# Substitutions in a nanobody against a bacterial IS200/IS605 transposase

The target was a bacterial transposase of the IS200/IS605 family, possibly just one domain of the protein.

Target sequence: MREPYTQLYVHLVWATWDRLPLITPKLEPRIYAAIAEKCREHKCLPIAIGGTEDHTHLLTRFHTTTAIATLVKEVKGSSSHLVTHAIMPGAFFKWQGAYGAFTIRKSEVPTVKAYIENQKQHHAENRLFPELEEVFVQDEE

The binder was a 115-residue nanobody (VHH), numbered sequentially here rather than by an antibody scheme.

Starting sequence: QVQLQESGGGLVQAGGSLRLSCAVSGIPVSLLIMYWYRQAPGKQRELVAIIVKDGRTKYADSAKGRFTISRDNTKNTVYLQMDNLKPEDTAVYYCNAVYEESQYWGQGTQVTVSS

The predicted pose of the binder on its target:
């Protein structure tokens, strides 16, 4: 079957359970590597991964057959399992159950990539793109 | 070289209180994420409470309102104050410390709550 022409980019953001600072400097590169590998297994191209001790951003190109919710479940599951079963067996590491997902134009990919790759500095200087930091929608009144 | 030693367990009647201590050596407790777990016979180890480096705490549903985790940096010790104890709180209680990608466990202290 012929492959479609697509330019499908999604920015995903999710937090640790209760935003606890569970992502230590030594865990971070291992968590990010697990996320990137899971993206590739689902035919998605990871463009940038970044974050702080309490949340993670992923900018990825999507394949037409991959559901956003499926990819998020798989990257969360794979990375938490790596920590709790291989790196620190039996230790607590848990993601919050929600995420933010935002479509990104191809022309904006370099800007969003730079934002993700400098997350710690952006948060330290309070220079944020507020829409890209939303993980939860609070209970509606 | 990092060592954790629990103490303060024992037998207590339902409705009573105990304070568990986890003495840490080899690293300042302020650098750690500290956990209390418990394991009843025949059951899986379950999380009870967390205190992170900046002092924020979180509790399992079974512990909320009854248990309090705290930390004393000068004594390099973490505590679990357990109030209004119930027979279902009977378990071996373990402290666990995480520093970077390393973790450390104590040997556990038995808590037995009689009805």

The site consisted mainly of target loops, from Trp17 to Lys26 and from Met88 to Phe92, with neighbouring helical residues such as Ile87. All structures and effects on binding were computed, and none was tested experimentally. Each candidate was built from and compared with the reference, meaning the best design up to that point.

## 1. p.Glu101Ile + p.Ser102Asp

Our model suggested that p.Glu101Ile + p.Ser102Asp, both in CDR3, enhanced recognition of the target. Glu101 had lain against target Lys26 and Ile87 and formed a salt bridge with Arg30. Isoleucine gave up the bridge, kept the packing and reached Leu27, plausibly a good trade on this largely nonpolar patch. Position 102 only grazed target Met88 with either residue, while binder Glu100 gained a hydrogen bond to Thr24. Neither substitution could be credited alone, and both were carried forward.

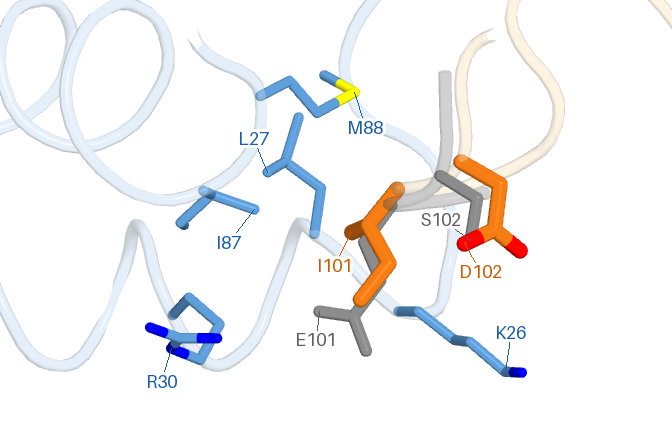
p.Glu101Ile + p.Ser102Asp near target Lys26, Leu27, Arg30, Ile87 and Met88, with old side chains gray, new ones orange and target residues blue. Throughout, dashed lines are the polar contacts of just the one model drawn; the text follows the consensus of the predictions, so the two can differ.

## 2. p.Asp54Ser + p.Val98Arg

So, p.Asp54Ser + p.Val98Arg versus the reference: the candidate was predicted to bind tighter. Position 54 in CDR2 had no lasting target contact before or after. In CDR3, Val98 had rested on target Met88. Arginine, with its long stem and polar tip, kept that contact and added hydrogen bonds to Thr24 and the Leu22 backbone.

Elsewhere, binder Arg56 gained a salt bridge with target Asp18 and a hydrogen bond to its backbone. Binder Glu100 lost its backbone hydrogen bond to Thr24 but now packed against that residue. Arg98 was a likely contributor, though its effect was not isolated. This candidate became the reference.

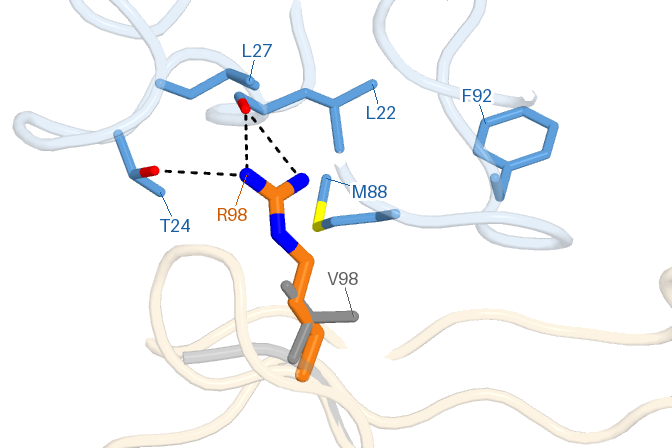
p.Val98Arg with target Leu22, Thr24, Leu27, Met88 and Phe92.

## 3. p.Val52Tyr + p.Glu100Asn

Honestly, p.Val52Tyr + p.Glu100Asn looked like a large step backward in the prediction. Val52 in CDR2 had sat on target Pro21, and Glu100 had run along Thr24, Pro25 and Lys26, hydrogen bonding to Thr24 and the Lys26 backbone. The candidate could not be placed reliably on the target. Tyrosine may have been too bulky, or asparagine too short. The reference stayed.

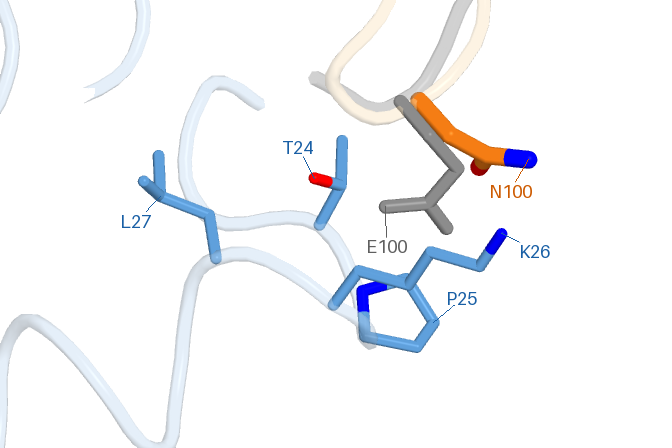
p.Glu100Asn, overlaid on the earlier pose, with target Thr24, Pro25, Lys26 and Leu27.

## 4. p.Arg98Tyr

As for p.Arg98Tyr, it was predicted to bind the target far more loosely, and was dropped. No dependable binding pose emerged to replace arginine's contacts with target Leu22, Thr24 and Met88. Valine had held a pose here without those hydrogen bonds, so their loss was probably not the whole explanation. A broad, rigid ring may simply not have fitted.

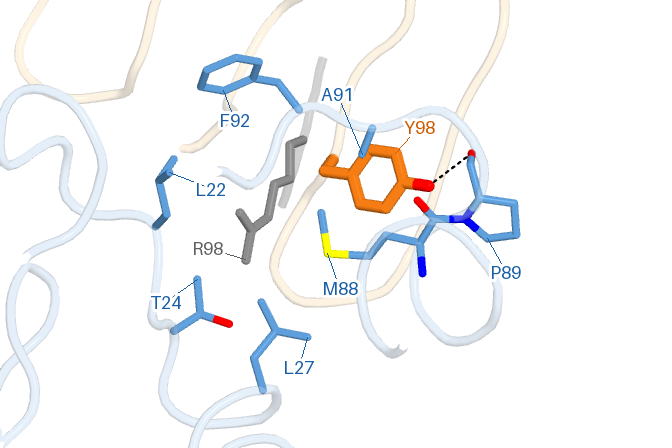
p.Arg98Tyr with target Leu22, Thr24, Leu27, Met88, Pro89, Ala91 and Phe92.

## 5. p.Gln103Asn

The p.Gln103Asn candidate, built from the same reference, was computed to be the weaker binder. Gln103 in CDR3 had packed against target Met88 and Ala91 and hydrogen bonded to the Pro89 backbone. Asparagine, one carbon shorter, kept the packing but lost the bond, perhaps leaving a polar group unpartnered beside nonpolar residues. Glutamine stayed.

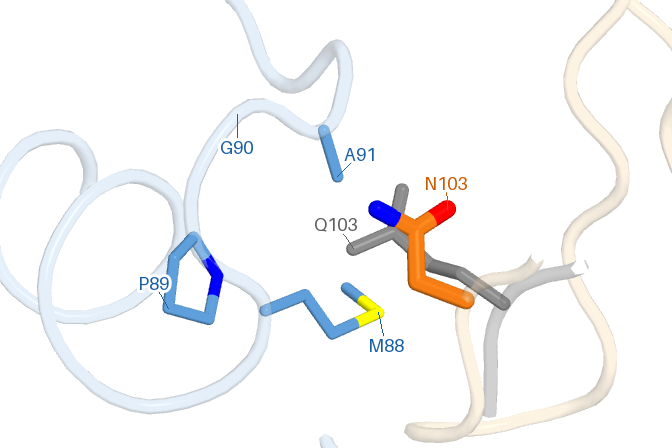
p.Gln103Asn with target Met88, Pro89, Gly90 and Ala91.

## 6. p.Glu100Asp + p.Ile101Tyr

It seemed from the model that p.Glu100Asp + p.Ile101Tyr bound much less strongly than the reference. Its placement was too uncertain to read contacts from. Aspartate kept the charge of Glu100 but may have lacked the reach for its bonds to target Thr24 and Lys26. Tyrosine may have crowded the patch that Ile101 now covered, comprising Lys26, Leu27, Ile87 and Met88. Neither was kept.

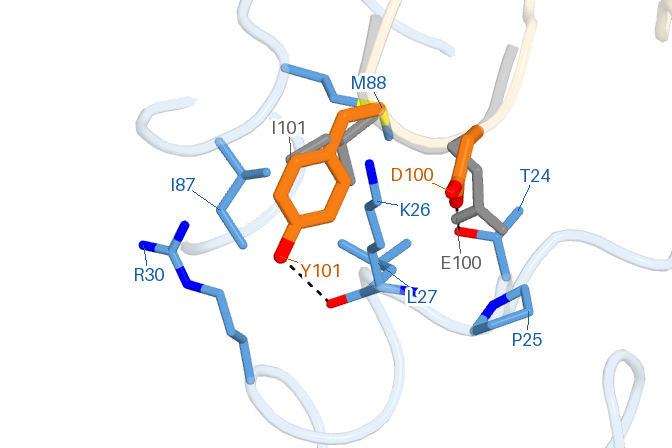
p.Glu100Asp + p.Ile101Tyr with target Thr24, Pro25, Lys26, Leu27, Arg30, Ile87 and Met88.

## 7. p.Ile101Asp

The model suggested that p.Ile101Asp severely hindered recognition of the target. No convincing pose remained, and isoleucine was retained. Charge alone was an unlikely cause, since the starting design had glutamate here. Aspartate is shorter, so it probably put its charge against target Leu27 and Ile87, with little carbon for packing and less reach toward Arg30.

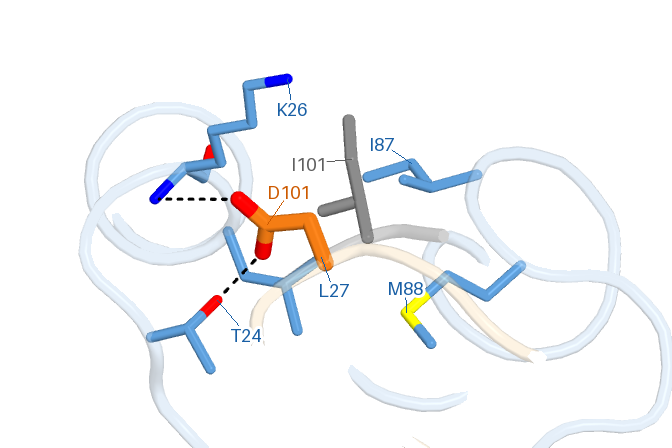
p.Ile101Asp with target Thr24, Lys26, Leu27, Ile87 and Met88.

## 8. p.Arg98Val + p.Ile101Asp

Set against the reference, p.Arg98Val + p.Ile101Asp was predicted to bind far more weakly, and was discarded. It too lacked a reliable pose. Valine could not supply arginine's hydrogen bonds to target Leu22 and Thr24, but Asp101 had already been enough to disrupt the modelled complex. The result therefore said little about position 98, except that restoring valine was no rescue.

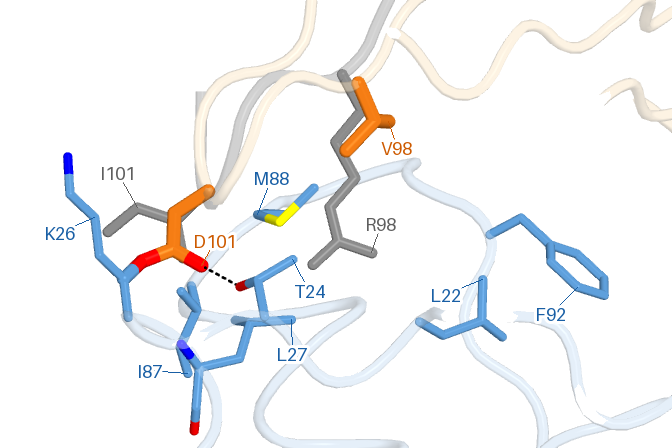
p.Arg98Val + p.Ile101Asp with target Leu22, Thr24, Lys26, Leu27, Ile87, Met88 and Phe92.

## 9. p.Gln103Val

Frankly, p.Gln103Val looked like an improvement in the model, and it became the reference. Valine kept the packing on target Met88 and Ala91 but gave up the hydrogen bond to Pro89. Binder framework residue Tyr37 also lost its bond to the Phe92 backbone, so the contacts alone did not explain the gain. Asparagine had lost the same Pro89 bond and fared worse, which suggested that a compact nonpolar side chain suited this spot better than an unpartnered amide.

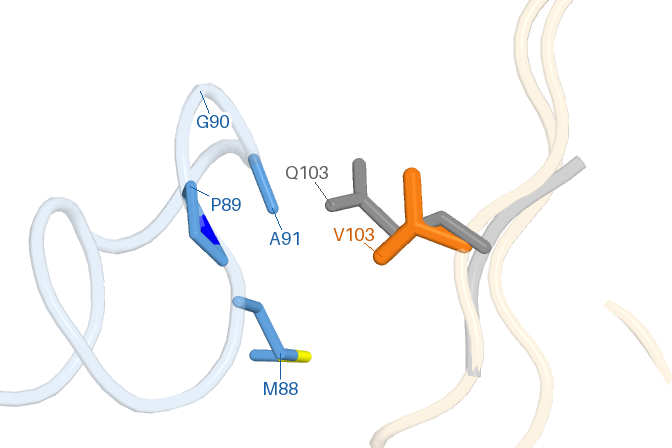
p.Gln103Val with target Met88, Pro89, Gly90 and Ala91.

## 10. p.Ile50Asp + p.Lys58Met

Regarding p.Ile50Asp + p.Lys58Met in CDR2, the prediction was much looser binding. Ile50 had packed on target Phe92, while Lys58 had lain against Trp17 and Asp18, forming a salt bridge with the latter. The candidate put a charge where an aromatic ring had been and removed the charge facing Asp18. Either could explain why no trustworthy pose was found, and both were rejected.

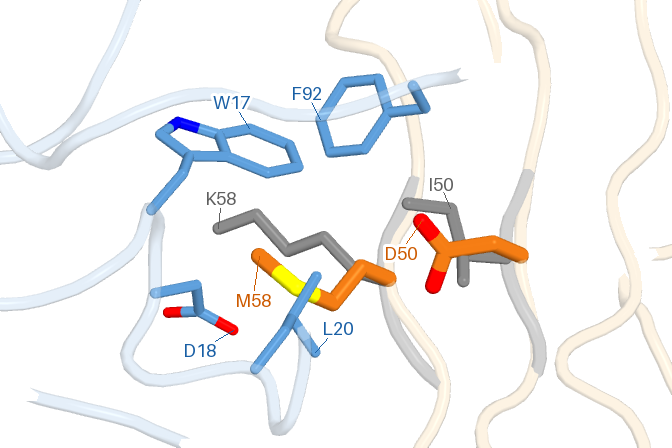
p.Ile50Asp + p.Lys58Met, overlaid on the earlier pose, with target Trp17, Asp18, Leu20 and Phe92.

## 11. p.Arg98Met + p.Ile101Pro

Made from the reference, p.Arg98Met + p.Ile101Pro was predicted to be by far the weaker binder. It had no well-defined position on the target and was not kept. Methionine lacked arginine's hydrogen bond donors for target Leu22 and Thr24. Proline may have distorted CDR3 and offered less surface to Leu27 and Ile87. Their effects could not be separated.

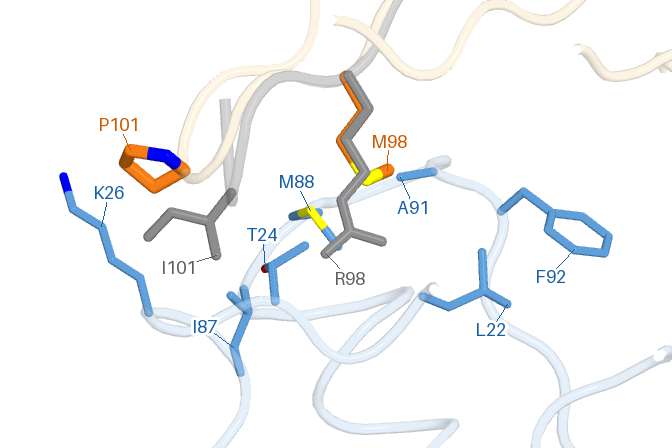
p.Arg98Met + p.Ile101Pro, overlaid on the earlier pose, with target Leu22, Thr24, Lys26, Ile87, Met88, Ala91 and Phe92.

## 12. p.Ile101Leu

The p.Ile101Leu candidate appeared, in the model, to bind about as strongly as the reference. Leucine covered target Lys26, Leu27, Ile87 and Met88 just as isoleucine had. Size and nonpolar character seemingly mattered more than the branching point. Isoleucine stayed.

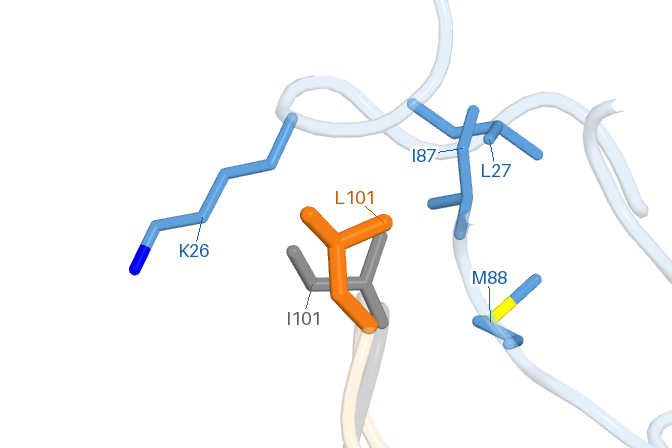
p.Ile101Leu with target Lys26, Leu27, Ile87 and Met88.

## 13. p.Ile33Leu + p.Val52Ile

Our model suggested that p.Ile33Leu + p.Val52Ile made little difference to recognition of the target. Position 33 in CDR1 only brushed target Pro21 and Leu22 with either residue, and Ile52 rested on Pro21 as valine had. This surface apparently tolerated modest aliphatic changes without rewarding them. The reference was unchanged.

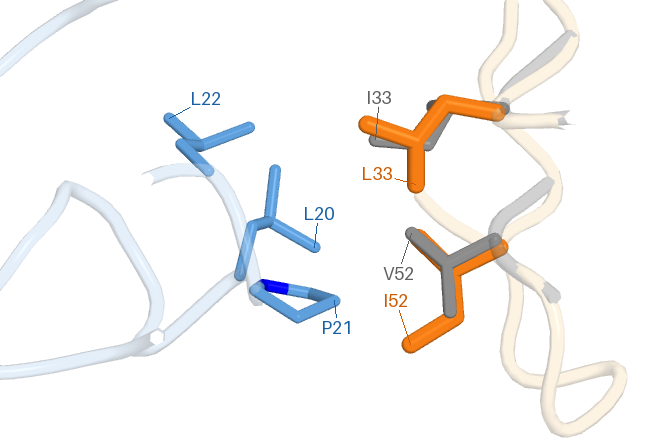
p.Ile33Leu + p.Val52Ile with target Leu20, Pro21 and Leu22.

## 14. p.Arg98Gln + p.Glu100Tyr

So, p.Arg98Gln + p.Glu100Tyr versus the reference: the candidate was expected to bind far more weakly. Both original residues had hydrogen bonded to target Thr24 and to nearby backbone, Arg98 at Leu22 and Glu100 at Lys26. A shorter amide and a bulky ring probably could not rebuild that network, though without a credible pose neither could be singled out. Both were dropped.

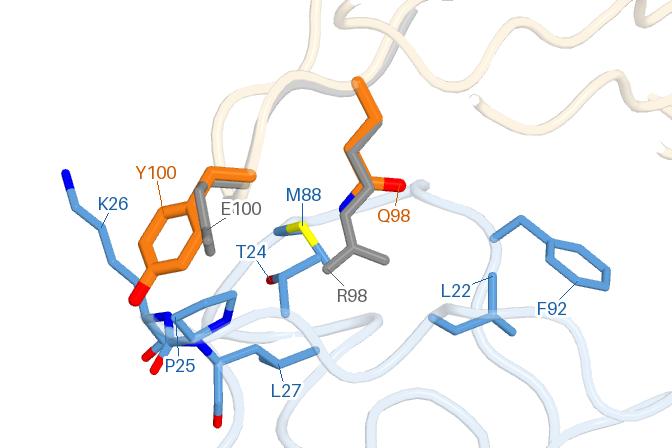
p.Arg98Gln + p.Glu100Tyr, overlaid on the earlier pose, with target Leu22, Thr24, Pro25, Lys26, Leu27, Met88 and Phe92.

## 15. p.Ile33Trp + p.Ile50Phe

Honestly, p.Ile33Trp + p.Ile50Phe looked like a major setback in the prediction. Ile33 had been in only marginal contact with target Pro21 and Leu22, and Ile50 had lain against Phe92. Larger rings can fill gaps, but here one or both may have overfilled the space. The model could not settle on a pose, and the reference stood.

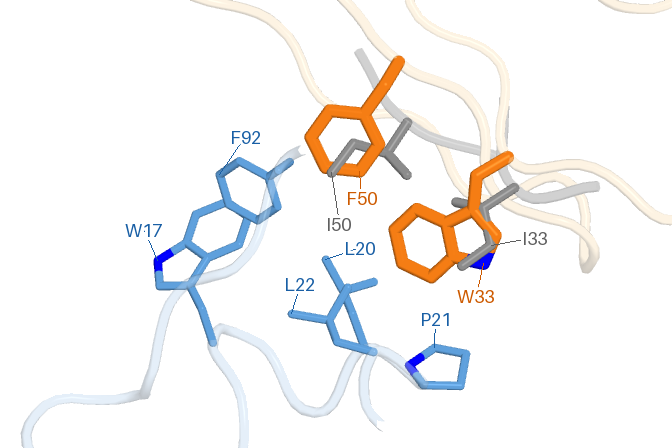
p.Ile33Trp + p.Ile50Phe with target Trp17, Leu20, Pro21, Leu22 and Phe92.

## The resulting design

The best design was candidate 9, carrying p.Asp54Ser + p.Val98Arg + p.Glu101Ile + p.Ser102Asp + p.Gln103Val. It was predicted to bind far better than the starting nanobody, with a confidently modelled interface.

Final sequence: QVQLQESGGGLVQAGGSLRLSCAVSGIPVSLLIMYWYRQAPGKQRELVAIIVKSGRTKYADSAKGRFTISRDNTKNTVYLQMDNLKPEDTAVYYCNARYEIDVYWGQGTQVTVSS

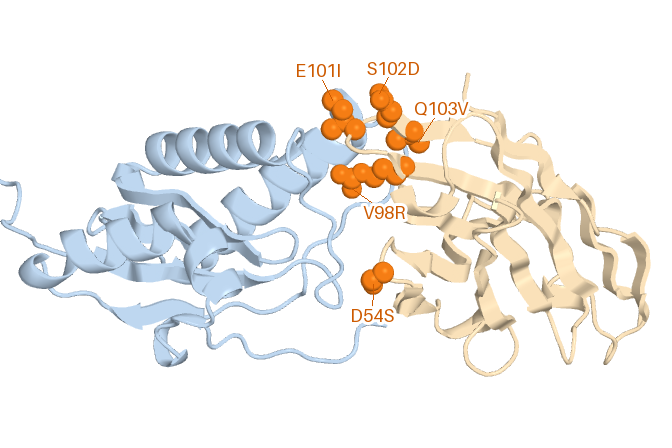
The final complex, with the target pale blue, the binder pale orange and side chains that differ from the start as orange spheres.

## What this target wanted from a binder

In CDR3, the predictions favored long polar side chains beside aliphatic ones. Binder Arg98 and Glu100 hydrogen bonded to target Thr24 and the nearby backbone. Isoleucine or leucine at 101 covered target Lys26, Leu27, Ile87 and Met88, and valine at 103 suited Met88 and Ala91.

Elsewhere, the favored design surrounded target Phe92 with binder Tyr35, Leu47 and Ile50, set a small aliphatic residue at 52 against Pro21, and paired Arg56 and Lys58 with target Asp18.

The clearest things to avoid, according to the predictions, were tyrosine at 98, aspartate at 101 and, less severely, asparagine at 103. Every candidate that introduced an aromatic ring, replaced Glu100 or altered Ile50 or Lys58 also fared much worse, though nearly all of that evidence came from paired substitutions.